Engineer: The target is RelE, an addiction module toxin from Gammaproteobacteria, possibly shown as a single domain: MRVFKNNEFKKWSKKQGIEDKDLLRAVREMNDGLYDANLGGSVYKKRLAYGGKGKRGGVRTILAFRVRDKAFFMYGFSKNKLANITEKDEVALKALAEVYLNLTNKQLNAAVDAGNLMEVKHEKIDS
The binder is a 116-residue nanobody, numbered straight along its chain, and it starts as: QVQLQESGGGLVQPGGSLRLSCAASGDGSDVVLKGWYRQSPGKQRELVATILGRFSTLHVYSVKGRFTISRENAKNAWYLQMNSLKPEDTGVYYCHARLSKNGTSWGQGTQVTVSS

This is the structural model for those sequences.
Amino acid sequence: MRVFKNNEFKKWSKKQGIEDKDLLRAVREMNDGLYDANLGGSVYKKRLAYGGKGKRGGVRTILAFRVRDKAFFMYGFSKNKLANITEKDEVALKALAEVYLNLTNKQLNAAVDAGNLMEVKHEKIDS
Amino acid sequence: QVQLQESGGGLVQPGGSLRLSCAASGDGSDVVLKGWYRQSPGKQRELVATILGRFSTLHVYSVKGRFTISRENAKNAWYLQMNSLKPEDTGVYYCHARLSKNGTSWGQGTQVTVSS
């Protein structure tokens, strides 16, 4: 399972104090069918619990996701901002998800090397 | 409907630079994804770079910073800056737009040739 975040999500998530372990937990939940909304086009809305906060106190994310394959965290927002993304934003995020999910592994590796995507690595076993 | 017009292609020596421009006419406020594709001889059209509003910029072929996509929203235009060009960059470059009302628009293509 490969997990990525784009630059906009990285900047936002850092400000929120969201760590990569929180993203990996969310992806495990996604693989079990646990999400808040299926927006179509392999795009999902998913709440994150982080920093000792439950999901009620957490944030919402939009990700492109294919079960046990790939996840791309594209956008995040706090509970108290606009309750939902606009219809125009939803179309845009679906278009982006289509681009991400159609990238080959070679293209994904190139995007990571260029700093356009950041791959979220599983925690290494301490030696 | 949105119509796209590319400019800035041409012949350049290896190591040279070109700046491709895409001008959109019509209701440019409907464009939700802006991009550049290329088609090399004998190959299929492939994504080079894309911008999605406030959400992302993705460069597939600019692993070491050679190609950069940018935009000028006031002019309803976007650009591909191509530096350190190599013969393998030769091909037809197309600008591409995804529209908010379920559509795409393509430019006519501009030839880029990198040859000594």
Where does it sit?

Analyst: Mostly on a target helix running from K88 to Y100. That surface mixes nonpolar residues (V91, A92, L93, A95, L96) with charged ones (K88, D89, E98), and N116 lies at one edge. The binder's three CDRs all take part. These structures, and every verdict on binding that follows, are a prediction model's reasonable guesses; nothing here has been measured.

Engineer: First step: T50→W in CDR2. T50 only grazes the target's V99. Gain, loss, or neutral?

Analyst: Loss, by prediction. With W50 the model no longer settles on a trustworthy placement, so there are no new contacts to read. Tryptophan is far larger than threonine, and perhaps there is no room for it. The starting design remains the template.

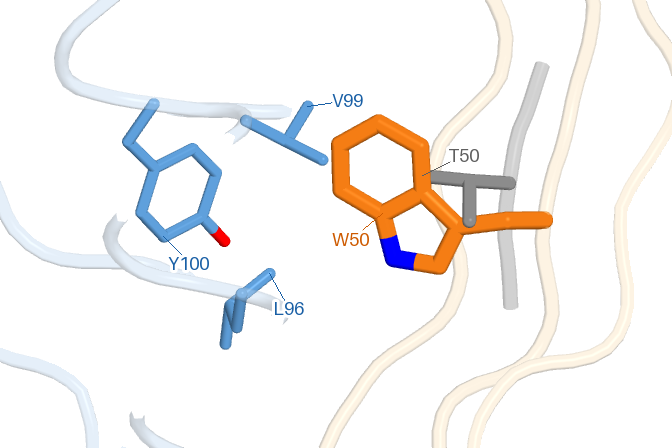
T50→W, with the old side chain gray, the new one orange, and target residues L96, V99 and Y100 blue. Throughout, dashed lines are the polar contacts of just the one model drawn; the text goes by what most predictions agree on, which may be fewer bonds.

Engineer: Next, V32→Y + L33→M in CDR1. V32 rests against the target's K88, V91 and A92, and L33 against its A95. Would the pair be an upgrade?

Analyst: No, a predicted downgrade. Again the model finds no placement it trusts. Tyrosine brings bulk and a polar hydroxyl to a nonpolar spot, which may be the trouble, but the pair can't say which edit is to blame. The template is unchanged.

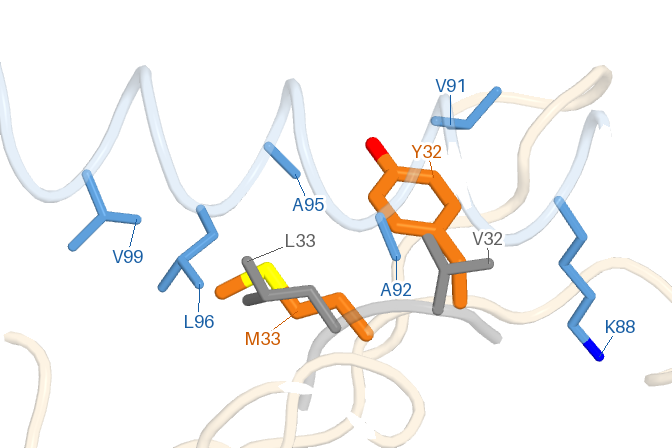
V32→Y + L33→M, drawn with target residues K88, V91, A92, A95, L96 and V99.

Engineer: Now R54→Y in CDR2. R54 forms a salt bridge with the target's D89. Is the variant a poorer binder than the template?

Analyst: No, it is predicted to be a better one. Y54 gives up the salt bridge but hydrogen-bonds to D89 and to the backbone of K88 and D89, while its ring lies against K88. Elsewhere, Y61 gains contact with A111 and L52 loses L96. Tyrosine can combine polar and ring contacts, which plausibly suits this charged corner. Y54 joins the template.

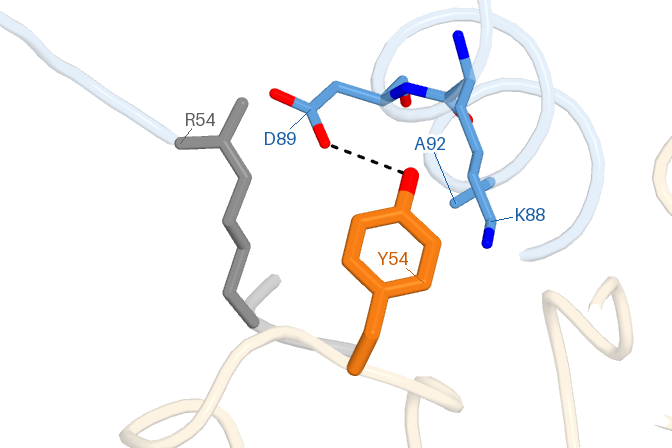
R54→Y, with the old binder laid onto the new pose and target residues K88, D89 and A92 drawn.

Engineer: S29→G + F55→M next. S29, in CDR1, makes a backbone hydrogen bond to the target's K88; F55, in CDR2, sits against D89 and L93. Does this lose affinity?

Analyst: No, affinity is predicted to be about the same. G29 drops the bond to K88, but M55 keeps D89 and L93 and adds Y75. One nonpolar side chain replacing another may explain why position 55 copes. The template keeps S29 and F55.

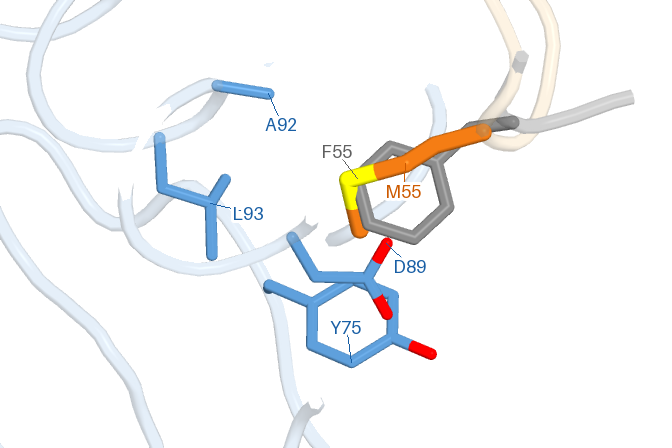
F55→M, drawn with target residues Y75, D89, A92 and L93.

Engineer: Then Y54→M + S100→D. Y54 holds K88 and D89 as described; S100, in CDR3, just grazes the target's V91. Weaker or stronger?

Analyst: Weaker, and by a large predicted margin. M54 merely brushes K88, and S29's backbone bond to K88 goes too. D100 does reach K88. Methionine's side chain can't replace tyrosine's hydrogen bonds, a likely part of the loss, though the edits aren't separated. Both are dropped.

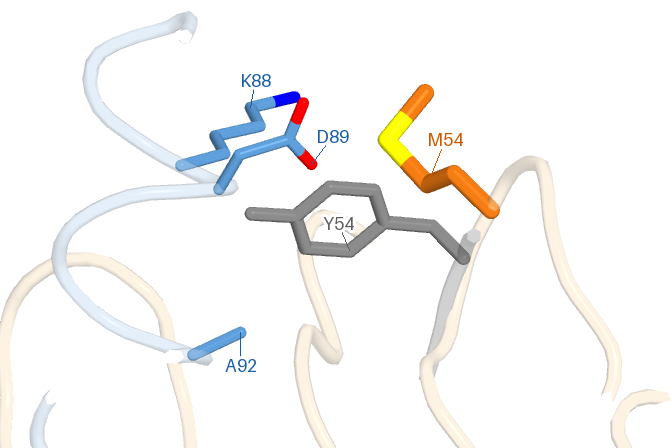
Y54→M, drawn with target residues K88, D89 and A92.

Engineer: Y54→A + F55→N, neighbors in CDR2. One supplies the hydrogen bonds to K88 and D89, the other the contact with D89 and L93. Gain, loss, or neutral?

Analyst: Loss, as modelled. A54 touches nothing lasting, and N55 only skims K88 and D89. Alanine is too short to replace tyrosine, and polar asparagine is a poor partner for L93; either could contribute. The template stands.

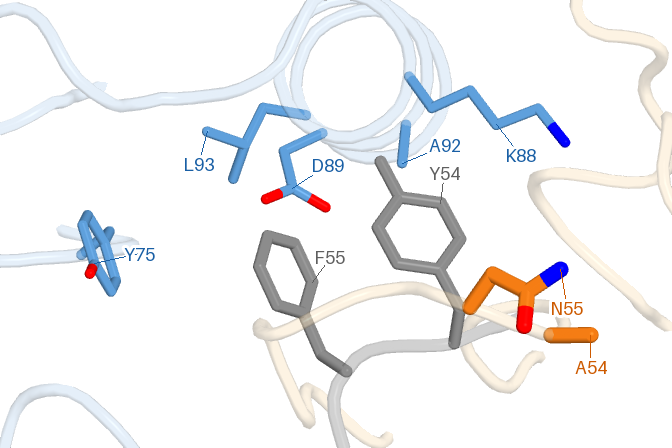
Y54→A + F55→N, drawn with target residues Y75, K88, D89, A92 and L93.

Engineer: V32→Y again, this time alone. In the template V32 lies against K88 and A92. An upgrade?

Analyst: No, a large downgrade in the predictions, and once more without a dependable placement. So this edit is enough to do harm without L33→M. Size and added polarity remain the likeliest reasons. V32 stays.

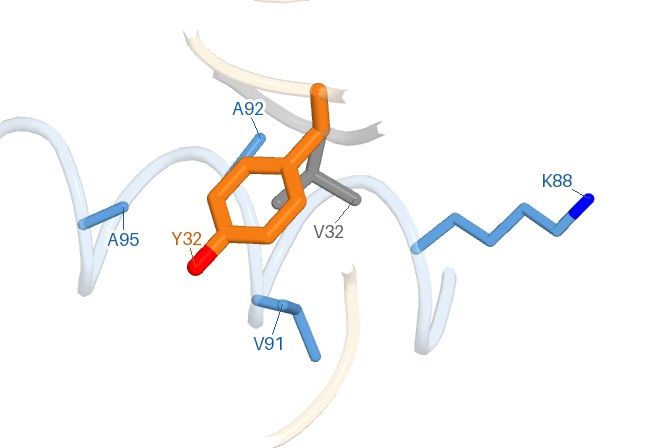
V32→Y, drawn with target residues K88, V91, A92 and A95.

Engineer: L52→V + Y54→R, both in CDR2. L52 grazes the target's A92 and L96, and the second edit restores the original arginine. Is this a poorer binder than the template?

Analyst: No, it is predicted to be better. The binder shifts: V52 now sits firmly against A92 and L96, and R54 regains its salt bridge with D89. D30 reaches K88, V32 reaches V91 and S56 reaches L96, while S29 loses K88 and V60 loses L96 and Y100. A compact nonpolar side chain may suit A92 and L96, but credit can't be divided between the two. Both carry forward.

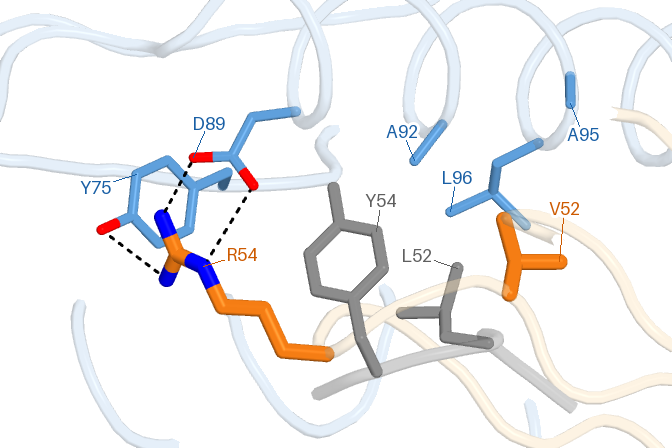
Y54→R + L52→V, with the old binder laid onto the new pose and target residues Y75, D89, A92, A95 and L96 drawn.

Engineer: G53→S, between those two positions. G53 has no lasting contact. Does the variant lose affinity?

Analyst: No, affinity is predicted to hold steady. S53 just skims D89 and A92, and V32 loses V91. So small a side chain adds little here, it seems. The template keeps G53.

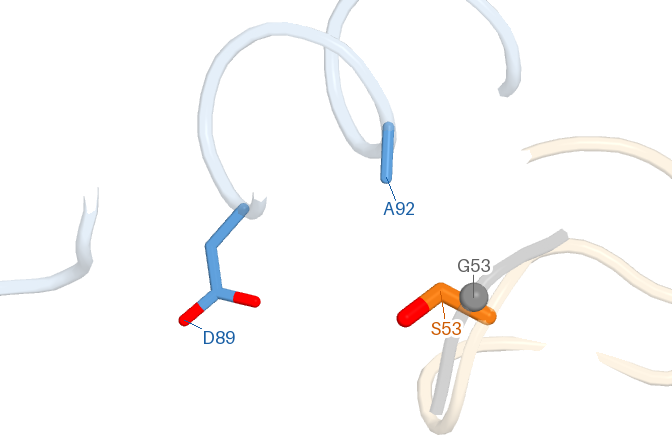
G53→S, drawn with target residues D89 and A92.

Engineer: V52→Y + R98→V. V52 covers A92 and L96; R98, in CDR3, forms a salt bridge with the target's E98. Weaker or stronger?

Analyst: Weaker, according to the model. Y52 touches A92, L93 and L96, and V98 meets A95, but the salt bridge is gone. The binder shifts, and F55 loses Y75, D89 and A92. Valine has no charge to offer E98, and tyrosine is bulkier than valine; the pair leaves their shares open. Neither edit is kept.

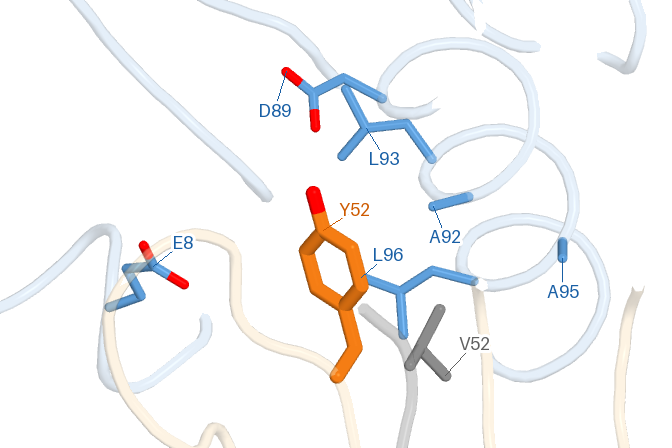
V52→Y, drawn with target residues E8, D89, A92, L93, A95 and L96.

Engineer: S56→T in CDR2. S56 rests against L96 and hydrogen-bonds to the target's Y100. Gain, loss, or neutral?

Analyst: Loss, in the predicted ranking. T56 keeps L96 but not the hydrogen bond to Y100. That missing bond may be part of the cost. S56 stays in the template.

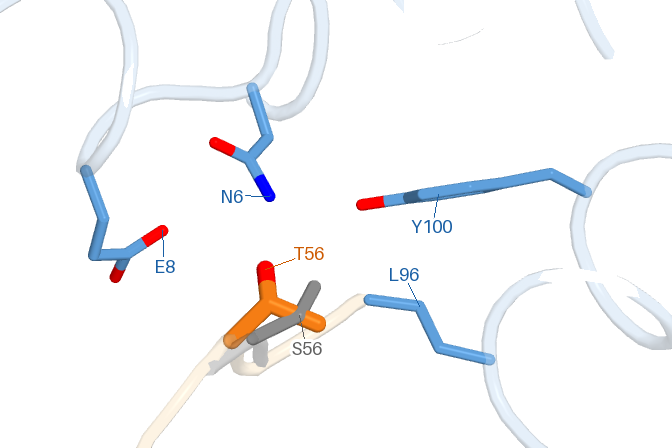
S56→T, drawn with target residues N6, E8, L96 and Y100.

Engineer: L33→G + F55→Y. L33 lies against A95; F55 meets Y75, D89, A92 and L93. Would that be an upgrade?

Analyst: No, a predicted downgrade. Y55 keeps all four contacts and adds hydrogen bonds to D89 and, through its backbone, to N6. G33, however, has no side chain to cover A95, and contacts from D30 to K88 and V32 to A92 disappear. The glycine looks the likelier culprit, though that is unproven. The template holds.

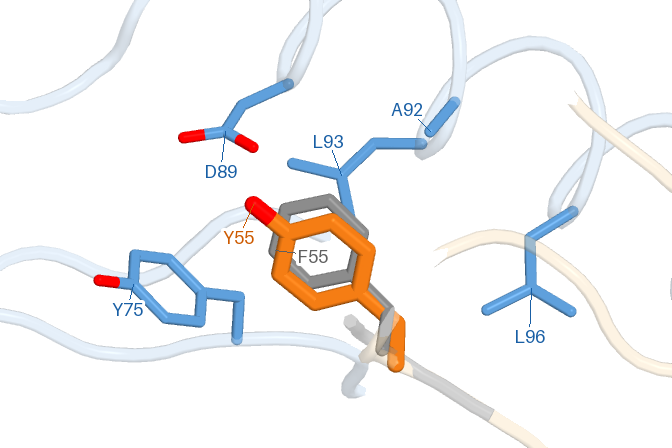
F55→Y, drawn with target residues Y75, D89, A92, L93 and L96.

Engineer: L58→E + L99→I. L58, in CDR2, rests on the target's N116; L99, in CDR3, skims V91. A poorer binder than the template?

Analyst: No, an equivalent one by prediction. E58 makes a backbone hydrogen bond to N116, and T57 gains bonds to E8. In exchange, D30 loses its contact and salt bridge with K88, and S56 loses its bond to Y100. Gains and losses may offset each other, so the Y100 bond alone is an uncertain explanation for the S56→T result. Neither edit is adopted.

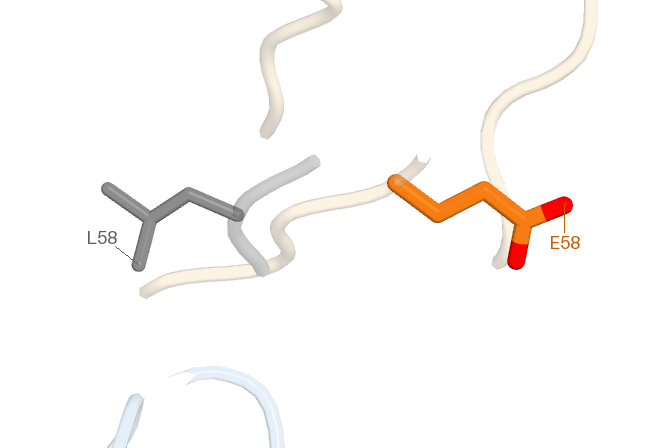
L58→E, with the old binder laid onto the new pose and no target residue close enough to be drawn.

Engineer: V52→F, with V52 still against A92 and L96. Does it lose affinity?

Analyst: Yes, some affinity is predicted to be lost. F52 reaches A95, L96 and V99 but leaves A92. D30 loses K88, and R98 loses its salt bridge with E98. The larger ring may disturb its surroundings. V52 stays.

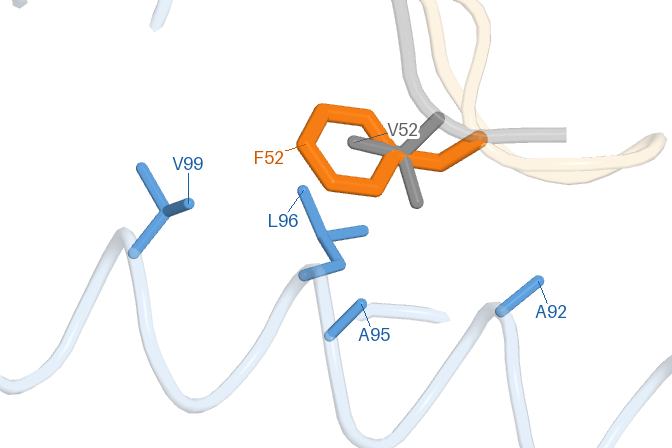
V52→F, drawn with target residues A92, A95, L96 and V99.

Engineer: And V52→Y by itself, without the change at R98? Weaker or stronger?

Analyst: Weaker, by a wide predicted margin. Y52 itself touches more, namely A92, L93 and L96, yet D30 loses K88, F55 loses A92 and S56 loses L96. As with phenylalanine, bulk is the plausible problem. This edit needs no help from R98→V to do damage. The template is unchanged.

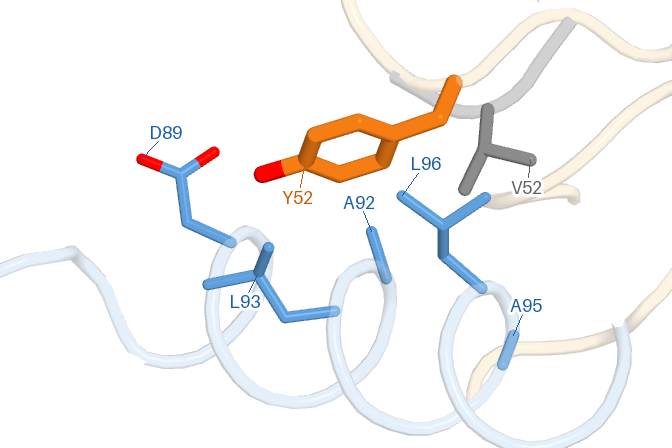
V52→Y, drawn with target residues D89, A92, L93, A95 and L96.

Engineer: D30→S + R98→K. D30, in CDR1, forms a salt bridge with K88, and R98 one with E98. Gain, loss, or neutral?

Analyst: Neutral, as predicted. S30 only skims K88, but S29 regains its backbone bond there. K98 keeps the salt bridge and touches A95, as expected when one positive charge replaces another. The template keeps D30 and R98.

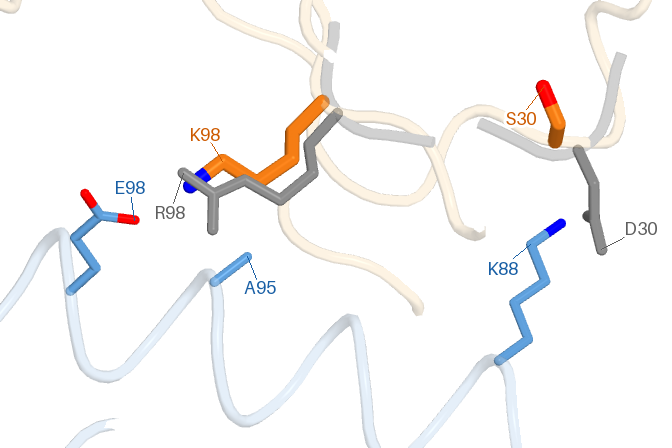
R98→K + D30→S, drawn with target residues K88, A95 and E98.

Engineer: F55→K, where F55 meets Y75, D89, A92 and L93. An upgrade?

Analyst: No, a severe downgrade in the predictions. K55 holds onto none of those residues, the binder shifts, and S56 loses both L96 and Y100. A charged side chain is probably a poor match for nonpolar A92 and L93, even with D89 nearby. F55 stays.

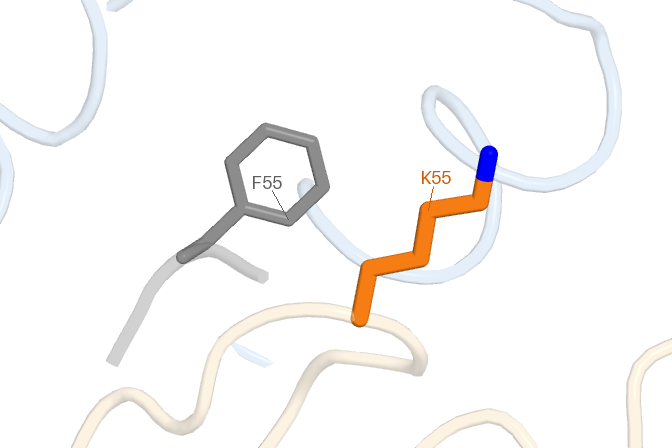
F55→K, with the old binder laid onto the new pose and no target residue close enough to be drawn.

Engineer: T57→I in CDR2. T57 only brushes N116. Is the variant a poorer binder than the template?

Analyst: No, a better one, the model predicts. I57 brushes N116 just as T57 does, and no other contact changes, so the contacts don't explain the gain. I57 enters the template.

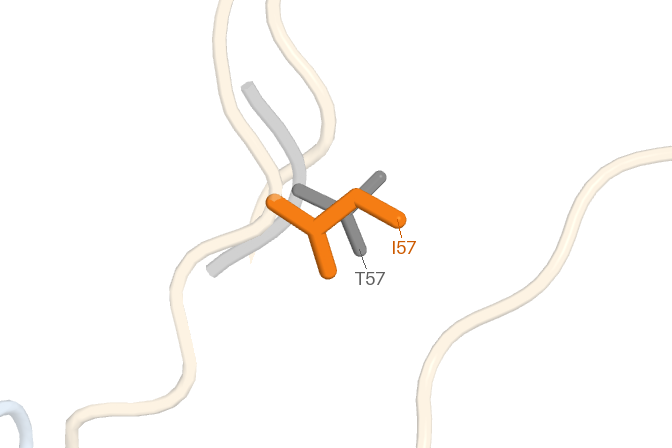
T57→I, with no target residue close enough to be drawn.

Engineer: Which design is best overall, then?

Analyst: That latest template, which differs from the start by L52→V and T57→I and is predicted to bind far better. Its sequence is: QVQLQESGGGLVQPGGSLRLSCAASGDGSDVVLKGWYRQSPGKQRELVATIVGRFSILHVYSVKGRFTISRENAKNAWYLQMNSLKPEDTGVYYCHARLSKNGTSWGQGTQVTVSS

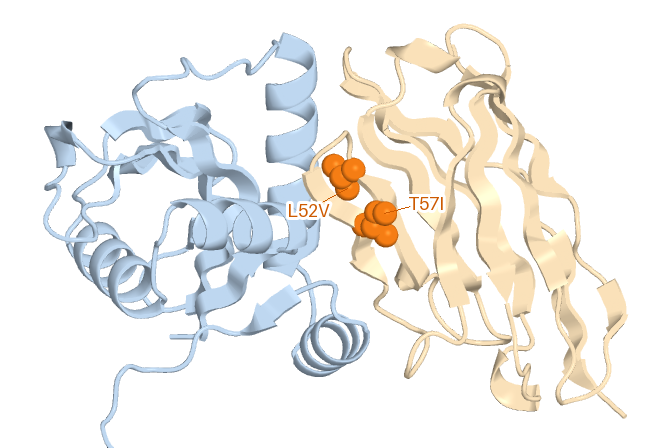
The whole final complex, with the target pale blue, the binder pale orange, and the side chains that differ from the start as orange spheres.

Engineer: What does this target want from a binder?

Analyst: The predictions favor a compact, nonpolar center with charged or polar partners around it. V32 and V52 cover K88, V91, A92 and L96. Tyrosine is costly at either position, and phenylalanine also hurts at 52. F55 should stay nonpolar: lysine fails badly there, while methionine is tolerated, at least alongside S29→G. L33 is worth keeping for A95, though its replacements were never tried alone.

Around that center, position 54 should engage D89, and either arginine or tyrosine can. Alanine and methionine lose that grip, though both came with other edits. At 98, a positive charge facing E98 is the safer choice: lysine holds the salt bridge, while the cost of valine was never isolated. S56 is better left as serine, and tryptophan is best avoided at 50. I57 is favored for reasons the contacts don't show. G53 tolerates serine, and the paired edits at 29, 30, 58 and 99 brought no clear change. Above all, more contacts from one large side chain don't make up for disturbing its neighbors.